Q: The target is antibiotic biosynthesis monooxygenase from Peptostreptococcus.

Target sequence: MLTVFVRVKVKPNFEDDYVAAAKALVKSSRKELENITYDFCRIDGSDHEYCFVERWESYSSLEKHQASQHYIDAKAVFEELVEDIQTTIGEMI

Starting nanobody, numbered sequentially along the chain: EVQLVESGGGLVQPGGSLTLSCAASGSTFGLTRMAWYRQAPGKKRELVAGIFRNGNTLYMDSVKGRFTISRDNAKNSVYLQMNSLRAEDTAVYYCAAVEIADGDLHLYWGQGTLVTVSS

A: All structures and outcomes here are computed rather than measured, with each effect judged by comparing predicted interfaces.

Q: What does N56V/H106K do in the first trial?

A: The modelled interface deteriorates sharply. In the starting design, Asn56 in the binder's CDR2 hydrogen-bonds to the backbone of target Asn13 and rests against Phe14, while His106 in CDR3 only grazes target Asp73. Valine has no side-chain group for such a bond, which may matter, but the variant cannot be placed reliably and neither mutation is isolated.

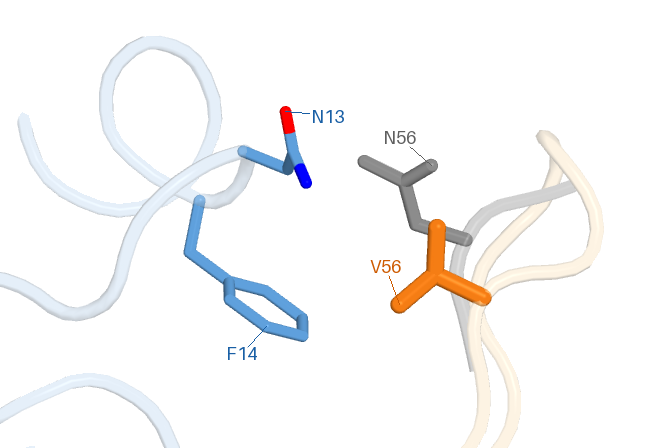
N56V beside target Asn13 and Phe14, with the old side chain in gray, the new one in orange and target residues in blue. The close-ups each come from a single predicted structure, whose polar contacts are dashed; some don't hold up in repeat predictions, and the text doesn't count them.

Q: How does G103Y/L105Q fare?

A: It is predicted to be strongly deleterious. Within CDR3, Gly103 lightly touches target Ala24 and Lys27, and Leu105 lies against target Ala21 and Asp73. A bulky tyrosine could crowd the helix and glutamine could weaken nonpolar packing, though no dependable bound structure emerges to show either.

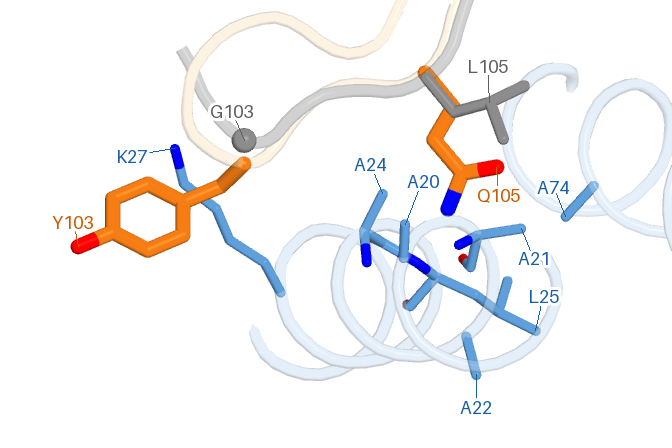
G103Y/L105Q laid onto the earlier design's pose, near target Ala21, Ala24, Lys27 and Ala74.

Q: What about G30S/V98I?

A: This pair is predicted to diminish binding. Gly30 in CDR1 has no consistent contact with the target, and Val98 in CDR3 just reaches target Val77. The variant's placement is uncertain, and such marginal contacts do not explain the loss.

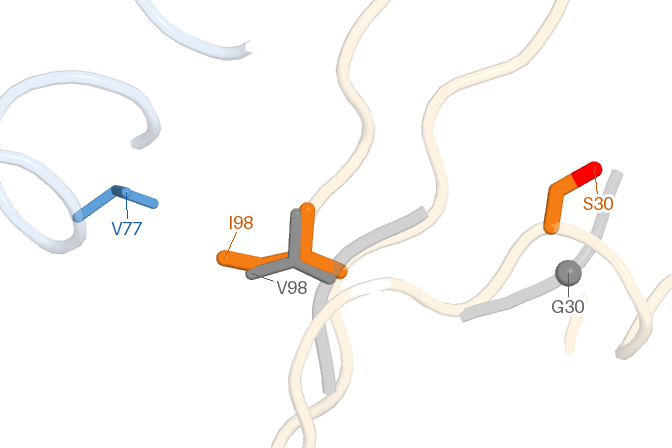
G30S/V98I, shown with target Val77.

Q: And L107K by itself?

A: Predicted binding diminishes greatly, so the starting design is still the baseline. Leu107 in CDR3 packs against target Asp73. Lysine might seem a natural partner for an aspartate, yet the variant finds no convincing position on the target. The site may need leucine's nonpolar shape more than an opposite charge.

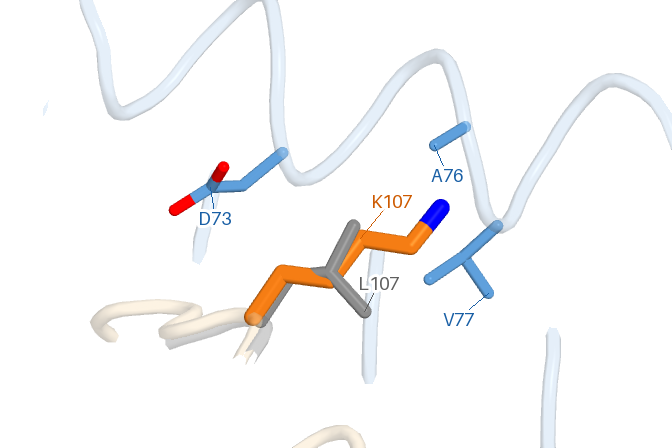
L107K superimposed on the earlier design's pose, with target Asp73, Ala76 and Val77.

Q: What happens with F52Y/T57L?

A: The modelled interface improves, and both CDR2 mutations enter the baseline. Binder Phe52 sits against target Phe14, Asp17 and Leu81. Tyrosine preserves that packing and also reaches target Glu80, forming a hydrogen bond. Binder Leu57, like the threonine before it, only brushes target Phe14. A ring with a polar tip plausibly suits this hydrophobic patch bordered by acids, but the trial cannot divide the credit.

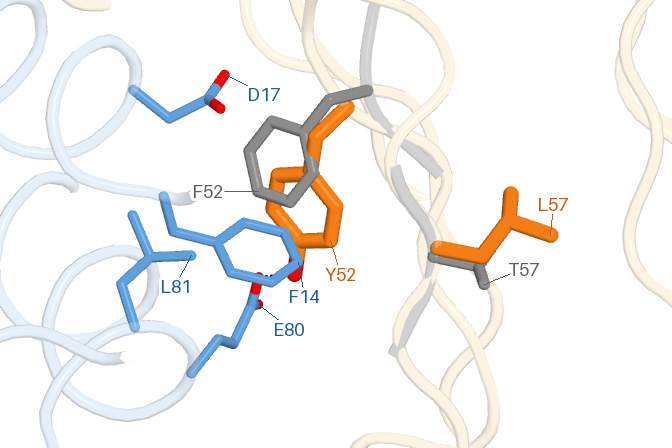
F52Y/T57L with target Phe14, Asp17, Glu80 and Leu81.

Q: How does G103A compare with that baseline?

A: It is predicted to be highly deleterious. Binder Gly103 skims target Ala24 and Lys27, and alanine adds only a faint touch on Lys23, so the contacts say little. Perhaps CDR3 needs a backbone conformation here that glycine adopts more easily.

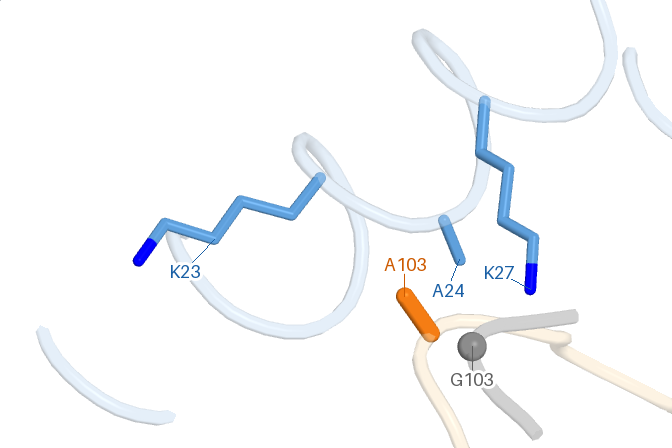
G103A next to target Lys23, Ala24 and Lys27.

Q: What comes of V98M?

A: The modelled interface deteriorates. Binder Val98 hardly meets target Val77, whereas the longer methionine packs against it. The added contact does not account for the result, although fitting a longer, flexible side chain at the base of CDR3 may carry a cost.

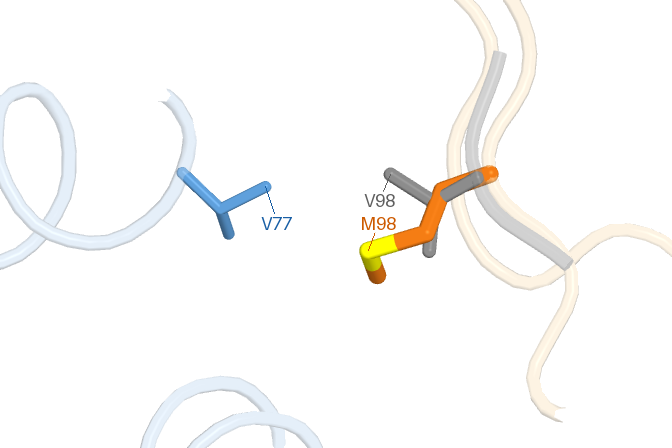
V98M beside target Val77.

Q: What is the effect of L105N?

A: It is predicted to diminish binding. Asparagine retains leucine's contacts with target Ala21 and Asp73, adds Ala74 and hydrogen-bonds to the Ala21 backbone. Binder Val98 also gains packing on target Val77, and the Gly103 backbone bonds to target Ser28. However, target Lys27 loses both its hydrogen bond with the backbone of binder Asp102 and its salt bridge with Asp104. The loop seems to settle into a less favorable arrangement.

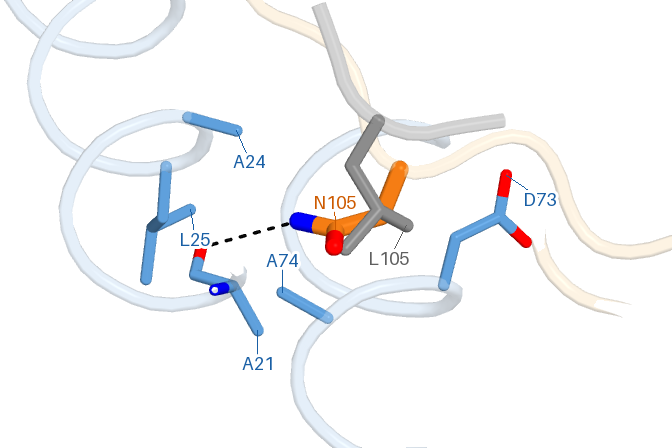
L105N among target Ala21, Ala24, Leu25, Asp73 and Ala74.

Q: And D104E?

A: This mutation is predicted to boost binding and is carried forward. Asp104 in CDR3 forms a salt bridge with target Lys27 and a hydrogen bond with Ser28. Glutamate keeps the bond to Ser28, packs against that residue and makes its salt bridge with target Lys31. Binder Leu105 also gains contact with target Val77. Since the charge is unchanged, the extra reach probably lets the loop fit the helices better.

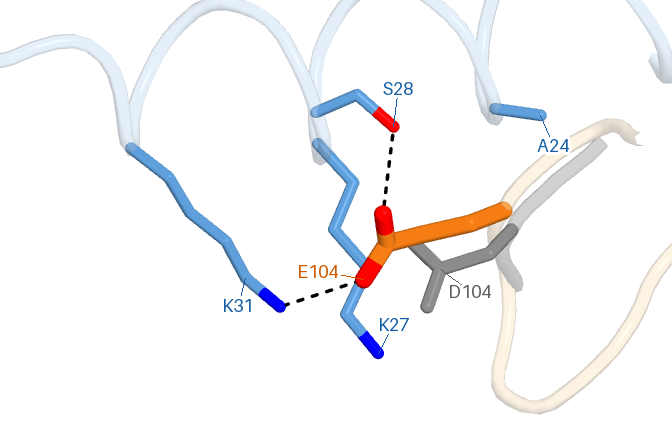
D104E with target Ala24, Lys27, Ser28 and Lys31.

Q: Where does Y52F/H106N lead?

A: The modelled interface deteriorates markedly. Binder Phe52 still meets target Phe14, Asp17 and Leu81 but lacks the hydroxyl that bonds to Glu80. Binder Asn106, like histidine, scarcely touches target Asp73. Elsewhere, binder Glu104 loses its bond to target Ser28, while Val98 gains packing on target Val77. The lost hydrogen bonds may contribute, but neither mutation can be blamed alone.

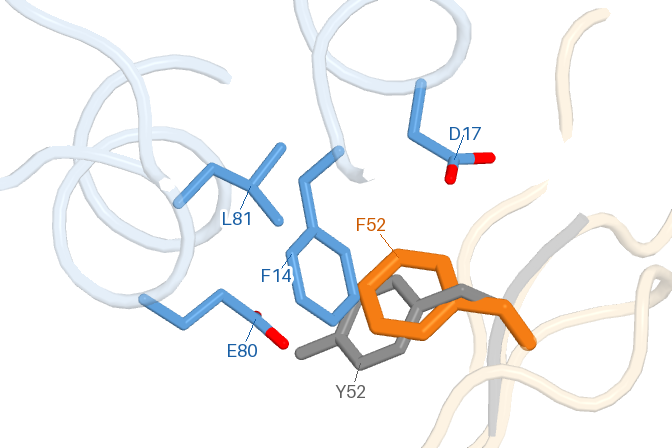
Y52F with target Phe14, Asp17, Glu80 and Leu81.

Q: How does R33Y/L58N turn out?

A: The combination is predicted to be deleterious. Arg33 in CDR1 forms a salt bridge with target Glu80, which tyrosine hardly reaches. In CDR2, Leu58 rests on target Phe14 and Glu80, and asparagine exchanges that packing for hydrogen bonds to the side chain and backbone of Glu80. Binder Tyr52 loses its bond to Glu80, while Asn56 gains one to target Asp17. The new polar contacts may be poor compensation for uncovering Phe14.

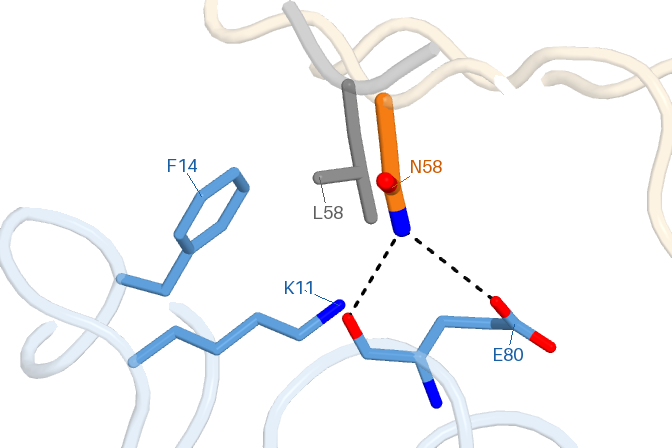
L58N near target Lys11, Phe14 and Glu80.

Q: What does L107I do?

A: Predicted binding diminishes. Either binder residue packs against target Asp73 and hydrogen-bonds to it through the backbone, but with isoleucine, binder Glu104 loses its bond to target Ser28. Branching closer to the backbone may shift CDR3 enough to disturb that contact.

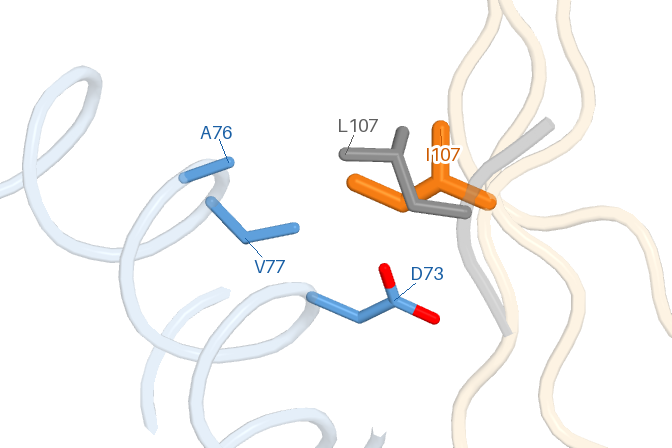
L107I beside target Asp73, Ala76 and Val77.

Q: What about L105S?

A: It is predicted to be severely deleterious. In the baseline, binder Leu105 spans target Ala21, Asp73 and Val77, linking separate helical stretches. The serine variant has no trustworthy bound arrangement. A small polar side chain probably cannot fill this largely nonpolar space, consistent with the loss predicted for asparagine.

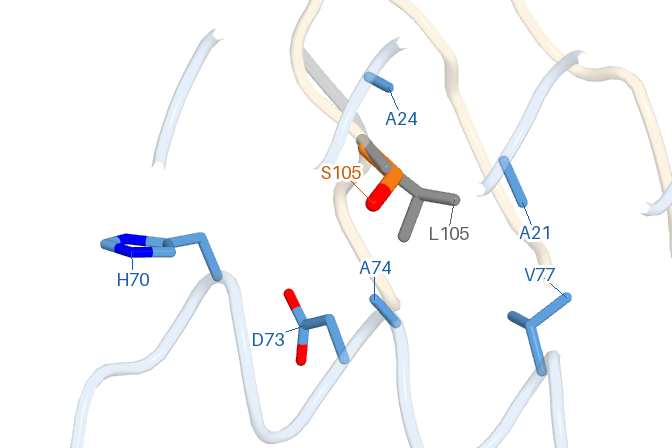
L105S laid onto the earlier design's pose, amid target Ala21, Ala24, Asp73, Ala74 and Val77.

Q: What is the outcome of R33Y/I100W?

A: The modelled interface deteriorates substantially. Ile100 in CDR3 contacts target Ala20, and tryptophan extends to Ala21 as well. Binder Tyr33 gives up arginine's salt bridge to target Glu80 without finding a stable partner. Glu80 also loses its hydrogen bonds with binder Tyr37 and Tyr52 and its packing with Leu58, while binder Asn56 gains a bond to target Asp17. From this trial alone, either those losses or tryptophan's bulk could be responsible.

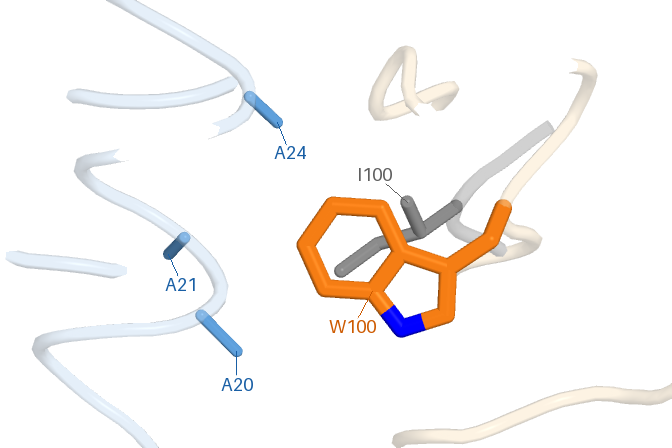
I100W against target Ala20, Ala21 and Ala24.

Q: And N56L/L105N?

A: Together they are predicted to diminish binding greatly. Leucine cannot reproduce the side-chain hydrogen bond from binder Asn56 to the target's Asn13 backbone. L105N, already unfavorable in an earlier baseline, puts a polar group where leucine meets target Ala21, Asp73 and Val77. Both could contribute, but the complex is too uncertain to reveal new contacts.

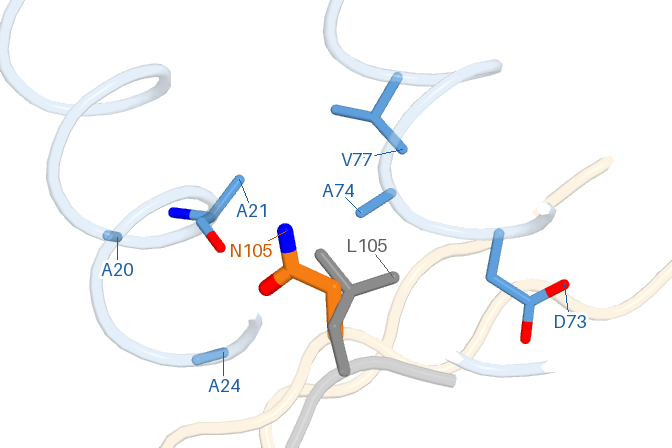
L105N superimposed on the earlier design's pose, with target Ala21, Ala24, Asp73 and Val77.

Q: What does R33Y do alone?

A: It is predicted to be beneficial and joins the baseline. Binder Tyr33 has no lasting target contact, and target Glu80 loses the salt bridge, its bonds with binder Tyr37 and Tyr52, and its packing with Leu58. In exchange, binder Asn54 and Asn56 both hydrogen-bond to target Asp17. The gain therefore looks indirect, with CDR2 perhaps settling toward Asp17. It also suggests that L58N and I100W are the liabilities in the earlier pairs, at least alongside Tyr33.

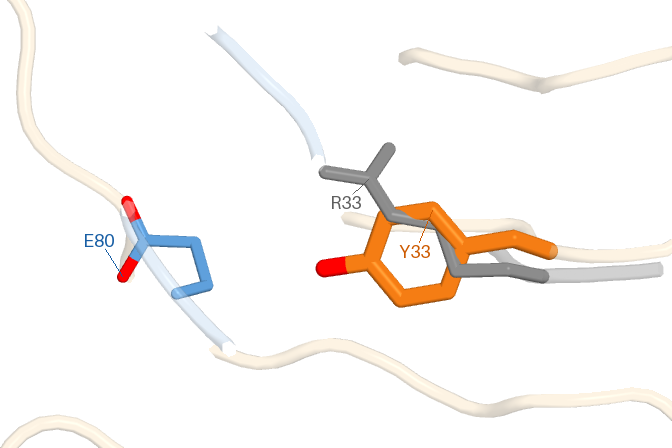
R33Y, shown with target Glu80.

Q: How does L107H fare from there?

A: The modelled interface deteriorates. Histidine keeps both the packing and the backbone hydrogen bond that binder Leu107 makes with target Asp73, so the contacts offer no explanation. With lysine and isoleucine also unfavorable, leucine's particular shape and nonpolar character seem to matter.

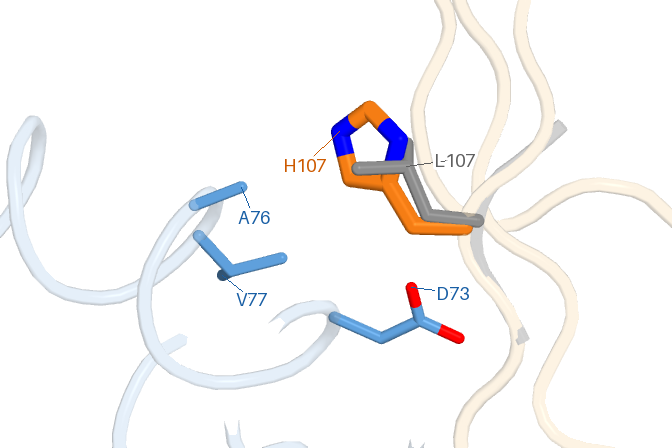
L107H near target Asp73, Ala76 and Val77.

Q: What happens with N56Y?

A: It is predicted to diminish binding steeply. Binder Asn56 hydrogen-bonds to the target's Asn13 backbone and to Asp17 while resting on Phe14. Tyrosine lies against Asn13 and Phe14 but makes neither bond. Binder Arg53 gains packing and a backbone bond with target Asp17, and Leu58 regains target Glu80, yet these apparently cannot replace the compact amide's interactions.

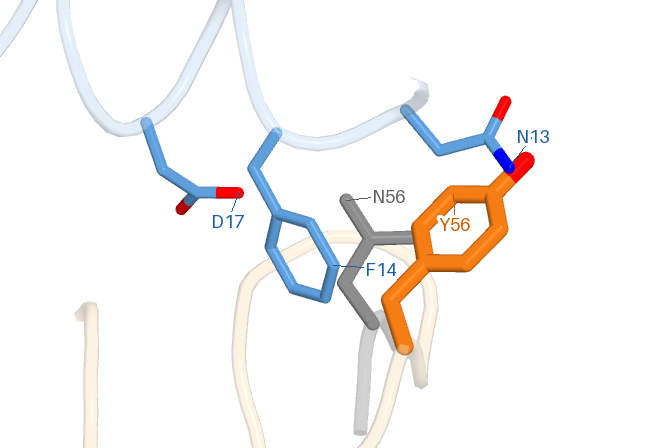
N56Y with target Asn13, Phe14 and Asp17.

Q: And N56S/L58I?

A: This pair is predicted to be strongly deleterious. Binder Ser56 still contacts target Phe14 but loses the bonds to Asn13 and Asp17, and binder Asn54 lets go of Asp17 too. Binder Ile58 keeps leucine's contact with target Phe14 and adds Glu80. Serine may be too short to sustain the hydrogen-bond network, though its effect is not separated from isoleucine's.

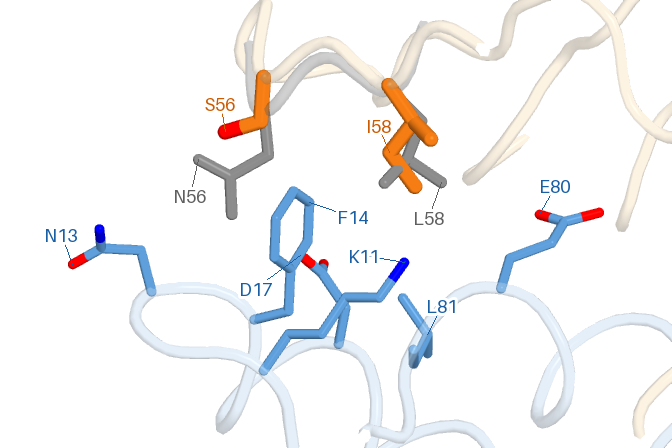
N56S/L58I among target Asn13, Phe14, Asp17, Glu80 and Leu81.

Q: Which design is best overall?

A: It is the baseline carrying R33Y/F52Y/T57L/D104E. Its modelled interface improves greatly on that of the starting design and is predicted with confidence.

Final sequence: EVQLVESGGGLVQPGGSLTLSCAASGSTFGLTYMAWYRQAPGKKRELVAGIYRNGNLLYMDSVKGRFTISRDNAKNSVYLQMNSLRAEDTAVYYCAAVEIADGELHLYWGQGTLVTVSS

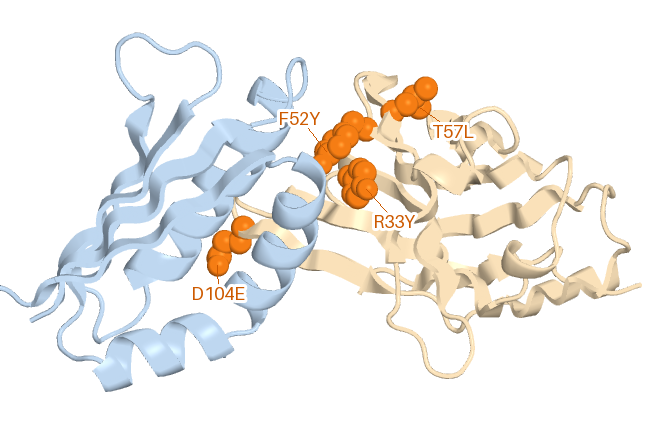
The whole final complex, with the target in pale blue, the binder in pale orange and side chains that differ from the start as orange spheres.

Q: What does this target want from a binder?

A: In CDR2, the predictions favor an aromatic ring at position 52, tyrosine in the best design, against target Phe14, Asp17 and Leu81, with Leu58 also covering Phe14. Compact amides supply the hydrogen bonds: binder Asn54 and Asn56 to target Asp17, and Asn56 to the target's Asn13 backbone. Framework Leu47 rests on target Glu80, but a salt bridge to that acid appears dispensable, as tyrosine is preferred to arginine at binder position 33.

In CDR3, they favor aliphatic side chains on the target's helices: Ile100 on Ala20, Leu105 across Ala21, Asp73 and Val77, and Leu107 on Asp73. The backbones of binder Asp102 and Leu107 bond to target Lys27 and Asp73 respectively, and the longer acid, Glu104, reaches target Ser28 and Lys31.

The predictions argue against polar residues at binder position 105, replacing Asn56, Gly103 or Leu107, and adding bulk at 98 or 100. Extra contacts alone are a poor guide, since several variants gain them while the modelled interface deteriorates.